User: The target is a thioredoxin family protein from an Acidobacteriota bacterium, possibly one domain of it, and the binder is an 88-residue minibinder.

Target: MRTTRIVAAVLMLISGLAIAQQAQPFSKDQVSSKLRELYPDNADAKKEIAEALDAAAKDHKHLLLVFGANWCFDCFALDYRFHQPAIQPIVDKNYHVLHVDIGRNDKNQDLVKKYNIPIEKGIPSLAVLDSKGHTLYTTGEFESARSTDPQVIVKFLDTWKPKQS

Starting design: GYPLSELEYDPNMSRDELLMMLYFMARHAESAEEFEAKIEEMAEKSGDPGFLERVLNRLELIAEAYPDLGKSPILKAVIEFVKKLIAQ

Here is the predicted structure of the unmutated complex.
């Protein structure tokens, strides 16, 4: 019978691959070959929001909720922008980013209502929360993120970041 | 996943939009064959002799920027495929 990582019993069939995996114990390359899901299917969004708010209170950040789905191209375009060298430091310093899956408008709809998320304008739809969970801003303006000027994204992030003394 | 055959390529898309499209493809490709076939379709529609070099440069940027993609066997295979097409 084949195990997840070791196919020794089937070695006579495909032994070359199995041997390579046995010879590379606990390689991070093999573990990290799984790709990051932007909107993980098994996420508990309410629990993740509560944990993120607690973290934001401790490190004086805001929470950025990004409502979207894995089929949503502009959701990934926005994620790409957040990881650009010019933008990522602003995000990392000021925000805990949390992706909230809406599926096909059939998941987390109670959260969409709770935060008045402008999902009708398209996705990704965003809310900025302070560390106490108060909604500071909502926007659907990034539903066209693939063609949004990166300076618009910078301006948004700078506008809603925590105030510094 | 999201089938890459459903993703529409516009030959007039901006440099940034092409990069975002390649990023999306890298996240959703279920096989190197699917990704490679989409790149060939895009190259044909582009009609631009420099298209594959632009794709290669962007795939390498994506692999560098995202550790999980840099280690992806699919993306590694696709990068080598594009290099071979350019060398023809």
């Amino acid at each position: 019978m084949r195990t997840t990582r070791i196919v020794a019993a089937v070695l006579m069939l495909i032994s070359g691959l199995a041997i390579a995996q046995q010879a590379q114990p606990f390689s991070k390359d093999q573990v990290s070959s799984k790709l990051r899901e932007l909107y993980p299917d098994n996420a508990d969004a309410k629990k993740e929001i509560a944990e993120a708010l607690d973290a934001a209170a401790k490190d004086h950040k805001h929470l950025l909720l990004v409502f979207g789905a894995n089929w949503c191209f502009d959701c990934f375009a926005l994620d790409y922008r957040f990881h650009q060298p010019a933008i990522q430091p602003i995000v990392d310093k000021n925000y805990h980013v949390l992706h909230v899956d809406i599926g096909r408008n059939d998941k987390n709809q109670d959260l969409v209502k709770k935060y008045n998320i402008p999902i009708e304008k398209g996705i990704p739809s965003l809310a900025v929360l302070d560390s106490k969970g108060h909604t500071l801003y909502t926007t659907g303006e990034f539903e066209s993120a693939r063609s949004t000027d990166p300076q618009v994204i910078v301006k948004f992030l700078d506008t809603w970041k925590p105030k510094q003394s | 996943g999201y089938p890459l055959s459903e993703l529409e390529y516009d030959p007039n898309m901006s440099r940034d939009e092409l990069l975002m499209m390649l990023y999306f493809m890298a996240r959703h490709a279920e096989s190197a064959e699917e990704f490679e076939a989409k790149i060939e379709e895009m190259a044909e529609k582009s009609g631009d002799p420099g298209f594959l070099e632009r794709v290669l440069n962007r795939l390498e940027l994506i692999a560098e920027a995202y550790p999980d993609l840099g280690k992806s066997p699919i993306l590694k295979a696709v990068i080598e495929f594009v290099k071979k097409l350019i060398a023809q």

How does this design sit?

Reply: The structures and binding outcomes here are all computer predictions, not measurements. The binder's first helix lays Leu19, Met20, Met21, Tyr23 and Phe24 across a helical patch of the target formed by Phe73, Phe76, Ala77 and Tyr80. Binder Asp16 pairs with target Arg81, while binder Arg27 lies near the like charge of target Arg36. Further out, the binder's Tyr2, Tyr66 and Leu69 meet the target's Trp71, His83 and Leu35, respectively.

User: What happens with M20R, M21R and R27L in the first helix, plus P73L in the fifth?

Reply: This mutant ranks far worse, and no reliable binding arrangement emerges. Binder Met20 originally rests among target Ala77, Tyr80, Arg81 and Arg146, and Met21 against target Phe73. Arginines would bring positive charge into greasy surroundings already flanked by arginines. That is a plausible cause, though the four mutations cannot be separated.

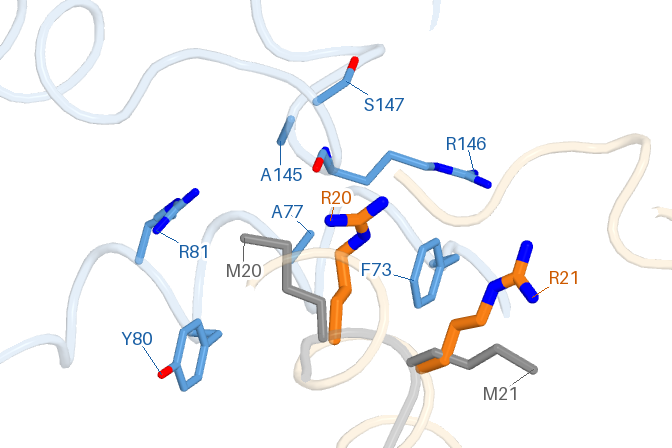
M20R and M21R overlaid on the earlier pose near target Phe73, Tyr80, Arg81 and Arg146, with old side chains gray, new ones orange and target residues blue. The close-ups each come from a single predicted structure, whose polar contacts are dashed; the text follows the consensus of the predictions, so the two can differ.

User: What about S72P, in a binder loop?

Reply: It is predicted to destabilize the complex severely, leaving the binder's placement uncertain. Ser72 only grazes target Leu35, so contacts explain little. Proline may restrict the backbone in a way this loop tolerates poorly.

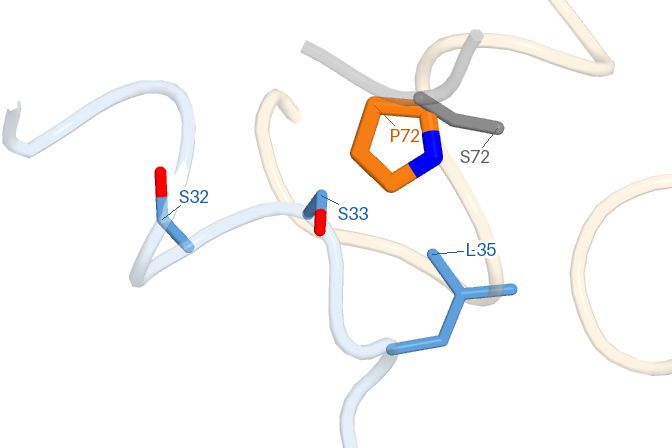
S72P overlaid on the earlier pose beside target Ser33 and Leu35.

User: And Y2D near the N-terminus, M20L in the first helix and K71L in the fourth?

Reply: Together they are expected to enhance affinity, and this becomes the working design. Binder Leu20 keeps methionine's contacts with target Ala77, Tyr80 and Arg146, trading Arg81 for Phe73. A branched hydrocarbon plausibly suits that aromatic-lined spot. Asp2 gives up target Trp71, and binder position 71 has no lasting contact before or after. The pose also shifts, bringing binder Arg27 and His28 against the target's Leu35–Arg36 loop, so no single mutation earns the credit.

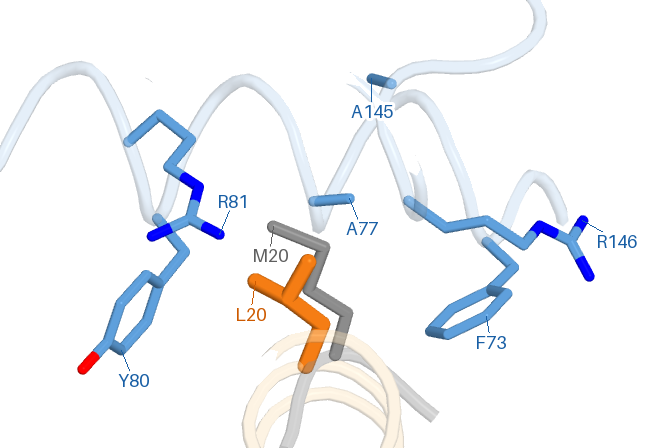
M20L among target Phe73, Ala77, Tyr80 and Arg146.

User: How does Y66R, in the loop after the third helix, fare?

Reply: It ranks better and is carried forward. Binder Tyr66 lies against target Tyr80 and His83 and hydrogen-bonds to the Tyr80 backbone. Arginine keeps the His83 contact and forms a salt bridge with target Asp79. As the pose adjusts, binder Arg27 also pairs with Asp79 and binder Ala65 meets Tyr80. Complementing the acidic Asp79 is the likely benefit.

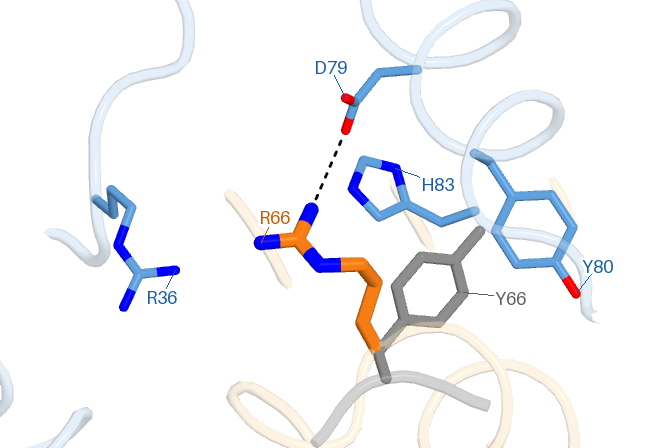
Y66R near target Asp79, Tyr80 and His83.

User: What does F24R do in the first helix?

Reply: It is expected to reduce affinity sharply, with no dependable docking. Binder Phe24 sits against target Phe73 and Phe76, and a flexible, charged side chain is probably a poor substitute in that aromatic cluster.

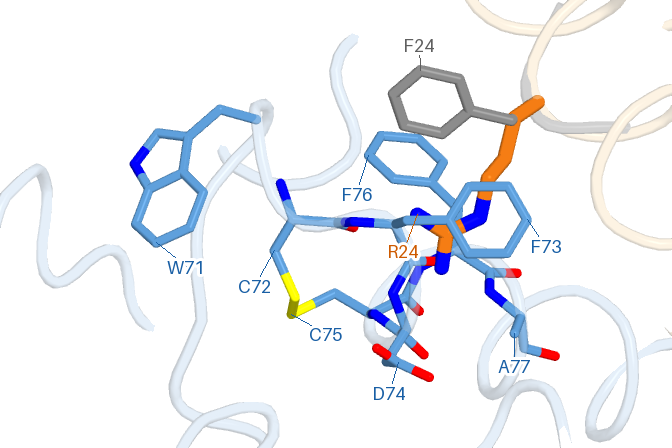
F24R overlaid on the earlier pose near target Trp71, Phe73 and Phe76.

User: Suppose R66F, L71K and S72N are made together, in and around the fourth helix.

Reply: That mutant ranks much worse and docks differently. Binder position 66 loses target Asp79 and His83, and its new phenylalanine meets target Leu35 instead. Binder Leu71 only brushes target Phe26 beforehand, and neither Lys71 nor Asn72 holds a contact afterward. The lost salt bridge may matter, but it is not isolated here.

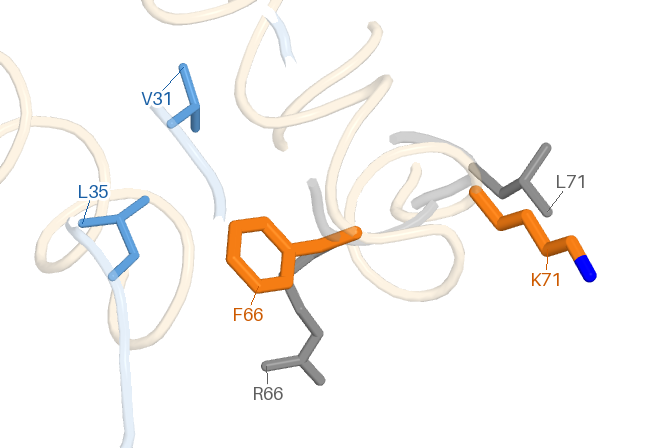
R66F and L71K near target Val31 and Leu35, with the old binder overlaid on the new pose.

User: How about F24L?

Reply: The prediction is a strongly destabilized complex without a well-defined pose. Leucine is hydrophobic, but it lacks the broad ring that binder Phe24 presents to target Phe73 and Phe76. Taken with F24R, this suggests the position needs aromatic shape or size as well as greasiness.

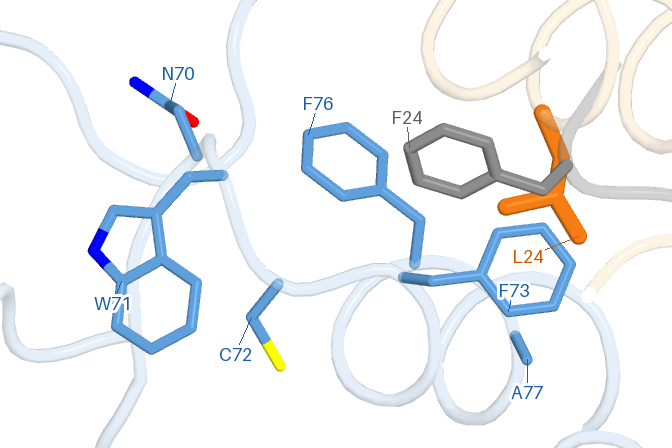
F24L beside target Phe73 and Phe76.

User: What of M21A and A26V in the first helix, with A65L in the third?

Reply: Affinity is expected to fall steeply. The binder adopts another pose, in which Ala21 still touches target Phe73 and position 26 remains out of contact. Binder position 65 leaves target Tyr80 for target Lys28 and Val31. Leucine may be too bulky where alanine fits against Tyr80, though the other mutations could contribute.

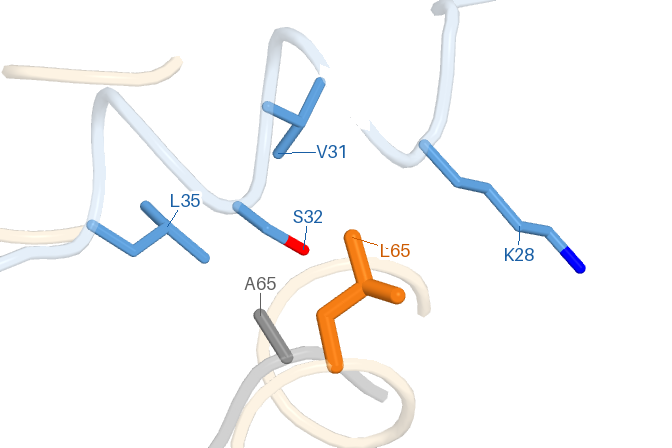
A65L near target Lys28 and Val31, with the old binder overlaid on the new pose.

User: And M21H by itself?

Reply: It ranks about the same, so methionine stays. Binder Met21 leans on target Phe73, whereas histidine only skims it. That contact seems to contribute little.

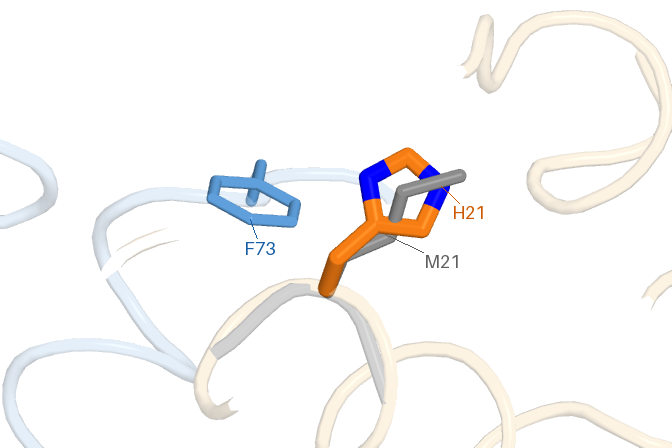
M21H beside target Phe73, with the old binder overlaid on the new pose.

User: What does R66E do?

Reply: It is predicted to destabilize the complex greatly, and the binder finds no convincing position. Glutamate replaces the salt bridge to target Asp79 with a like charge. Repulsion would fit the advantage of arginine over tyrosine here.

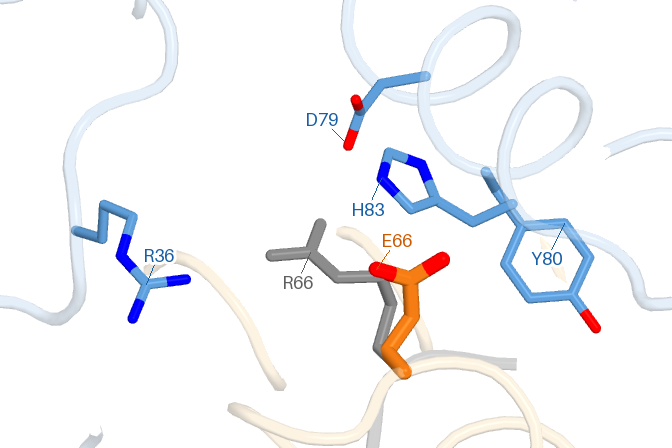
R66E overlaid on the earlier pose near target Asp79 and His83.

User: What if H28N, in the first helix, accompanies R66F, L71K and S72N?

Reply: This ranks worse than the working design. Binder Asn28 retains histidine's hydrogen bond to the backbone of target Asn70 but loses target Phe76. The pose again differs, with binder Phe66 at target Leu35, away from Asp79. The drop is smaller than without H28N, which the contacts do not explain.

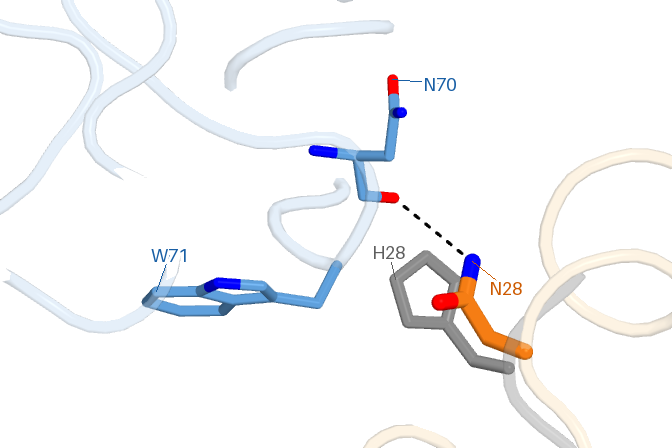
H28N near target Asn70 and Trp71, with the old binder overlaid on the new pose.

User: How does D2Y, restoring the original residue, compare?

Reply: It is expected to enhance affinity and joins the working design. Binder Asp2 has no persistent partner, while tyrosine sets its ring against target Trp71. Binder Ala29 also gains a backbone hydrogen bond to target Arg36. The aromatic pairing probably helps, suggesting that the earlier three-mutation gain comes despite Y2D.

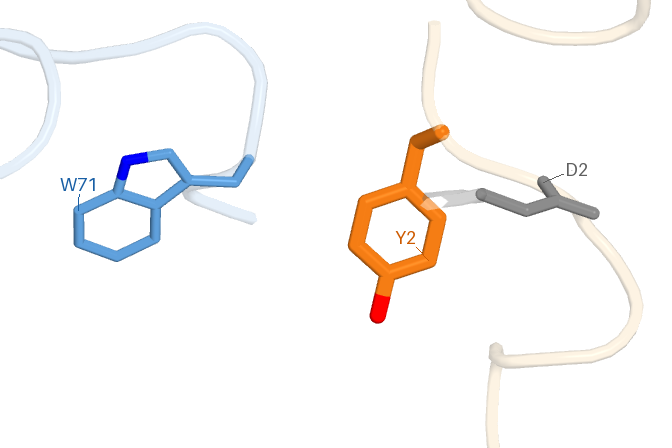
D2Y beside target Trp71.

User: What about L61K in the third helix?

Reply: The mutant ranks far worse and has no trustworthy pose. Binder Leu61 makes only glancing contact with target Tyr80, so the interface does not account for a loss this large.

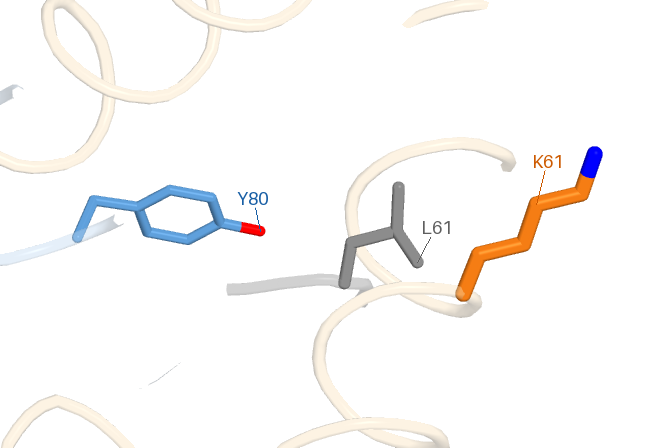
L61K overlaid on the earlier pose beside target Tyr80.

User: And R27A, R58F, L61K and L71K together, across the first, third and fourth helices?

Reply: They are predicted to stabilize the complex, and all four are kept. Binder Arg27 gives up its salt bridge with target Asp79, but alanine still touches target Phe76, nestles against Leu35 and forms a backbone hydrogen bond with Arg36. Binder Tyr23 and Leu69 gain target Leu35, and binder Phe24 gains target Trp71. A small side chain may let the helix settle closer while removing a positive charge near Arg36, though R27A is not tested alone.

Binder Phe58 and Lys71 make no regular target contact, and Lys61 just grazes Tyr80. L61K is costly alone yet accommodated here, so its effect evidently depends on the accompanying residues.

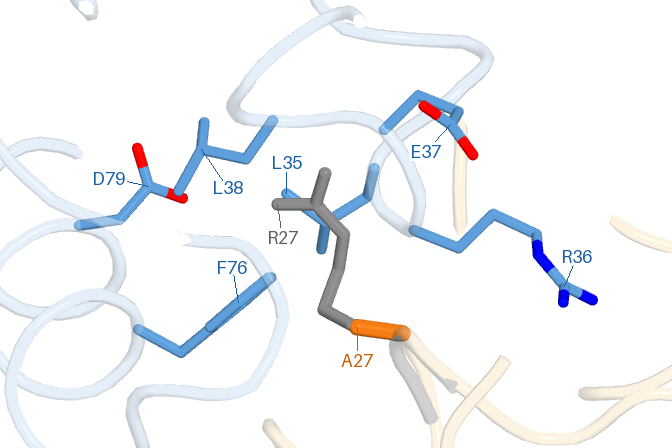
R27A near target Leu35, Arg36, Phe76 and Asp79.

User: What happens with Y23H in the first helix?

Reply: A large reduction in affinity is expected, and the docking becomes uncertain. Binder Tyr23 contacts target Leu35, Phe76 and Tyr80 while hydrogen-bonding to Asp79. The shorter, more polar histidine probably cannot both fill that space and reach the aspartate.

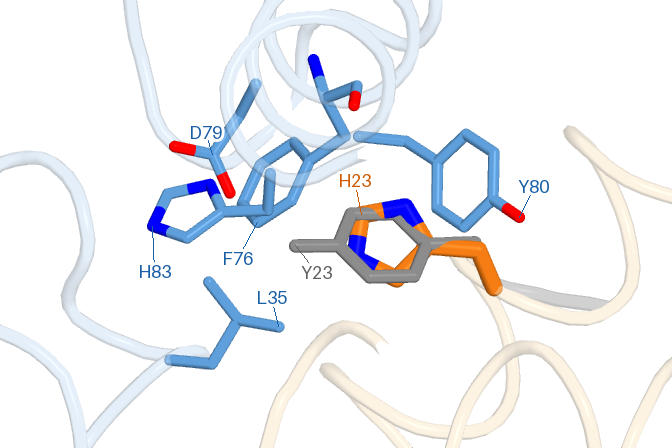
Y23H overlaid on the earlier pose among target Leu35, Phe76, Asp79 and Tyr80.

User: And E30D, in the loop after that helix?

Reply: The ranking is essentially unchanged, and glutamate stays. Either acid at binder position 30 forms a salt bridge with target Arg36, so side-chain length appears to matter little.

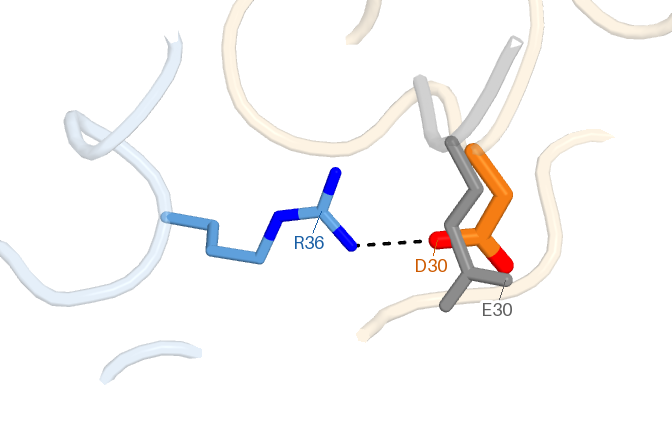
E30D beside target Arg36.

User: Which design comes out best overall?

Reply: The one carrying M20L, R27A, R58F, L61K and Y66R relative to the start. It ranks far better than the starting design, and its interface is predicted with confidence.

Final design: GYPLSELEYDPNMSRDELLLMLYFMAAHAESAEEFEAKIEEMAEKSGDPGFLERVLNFLEKIAEARPDLGKSPILKAVIEFVKKLIAQ

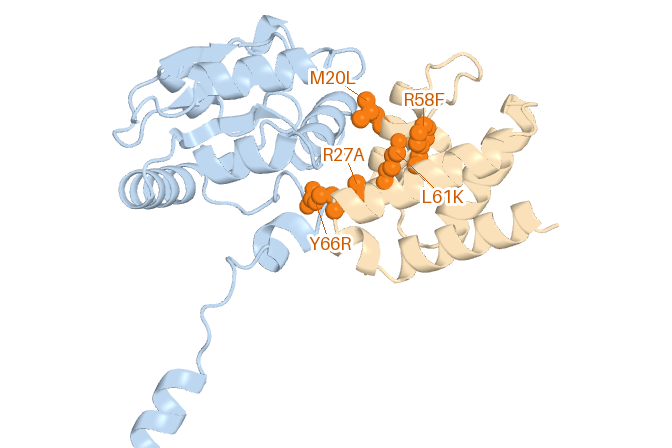
The whole final complex, with the target pale blue, the binder pale orange and side chains that differ from the start as orange spheres.

User: So what does this target want from a binder?

Reply: The predictions favor a helix with a hydrophobic face over target Phe73, Phe76, Ala77 and Tyr80. On the binder, that means phenylalanine at 24 for the aromatic cluster and tyrosine at 23 to combine packing with a hydrogen bond to target Asp79. Leucine at 20 and alanine at 27 also fit, though each is supported only in combination.

Around that core, they favor tyrosine at binder position 2 for target Trp71 and arginine at 66 for target Asp79. Acids at binder positions 16 and 30 pair with target Arg81 and Arg36, and either acid serves at 30. Position 21 tolerates histidine.

The predictions argue against smaller or charged replacements for binder Tyr23 and Phe24, an acid at 66, proline at 72, and lysine at 61 as a lone change. More tentatively, they disfavor arginines at 20 and 21 and extra bulk at 65.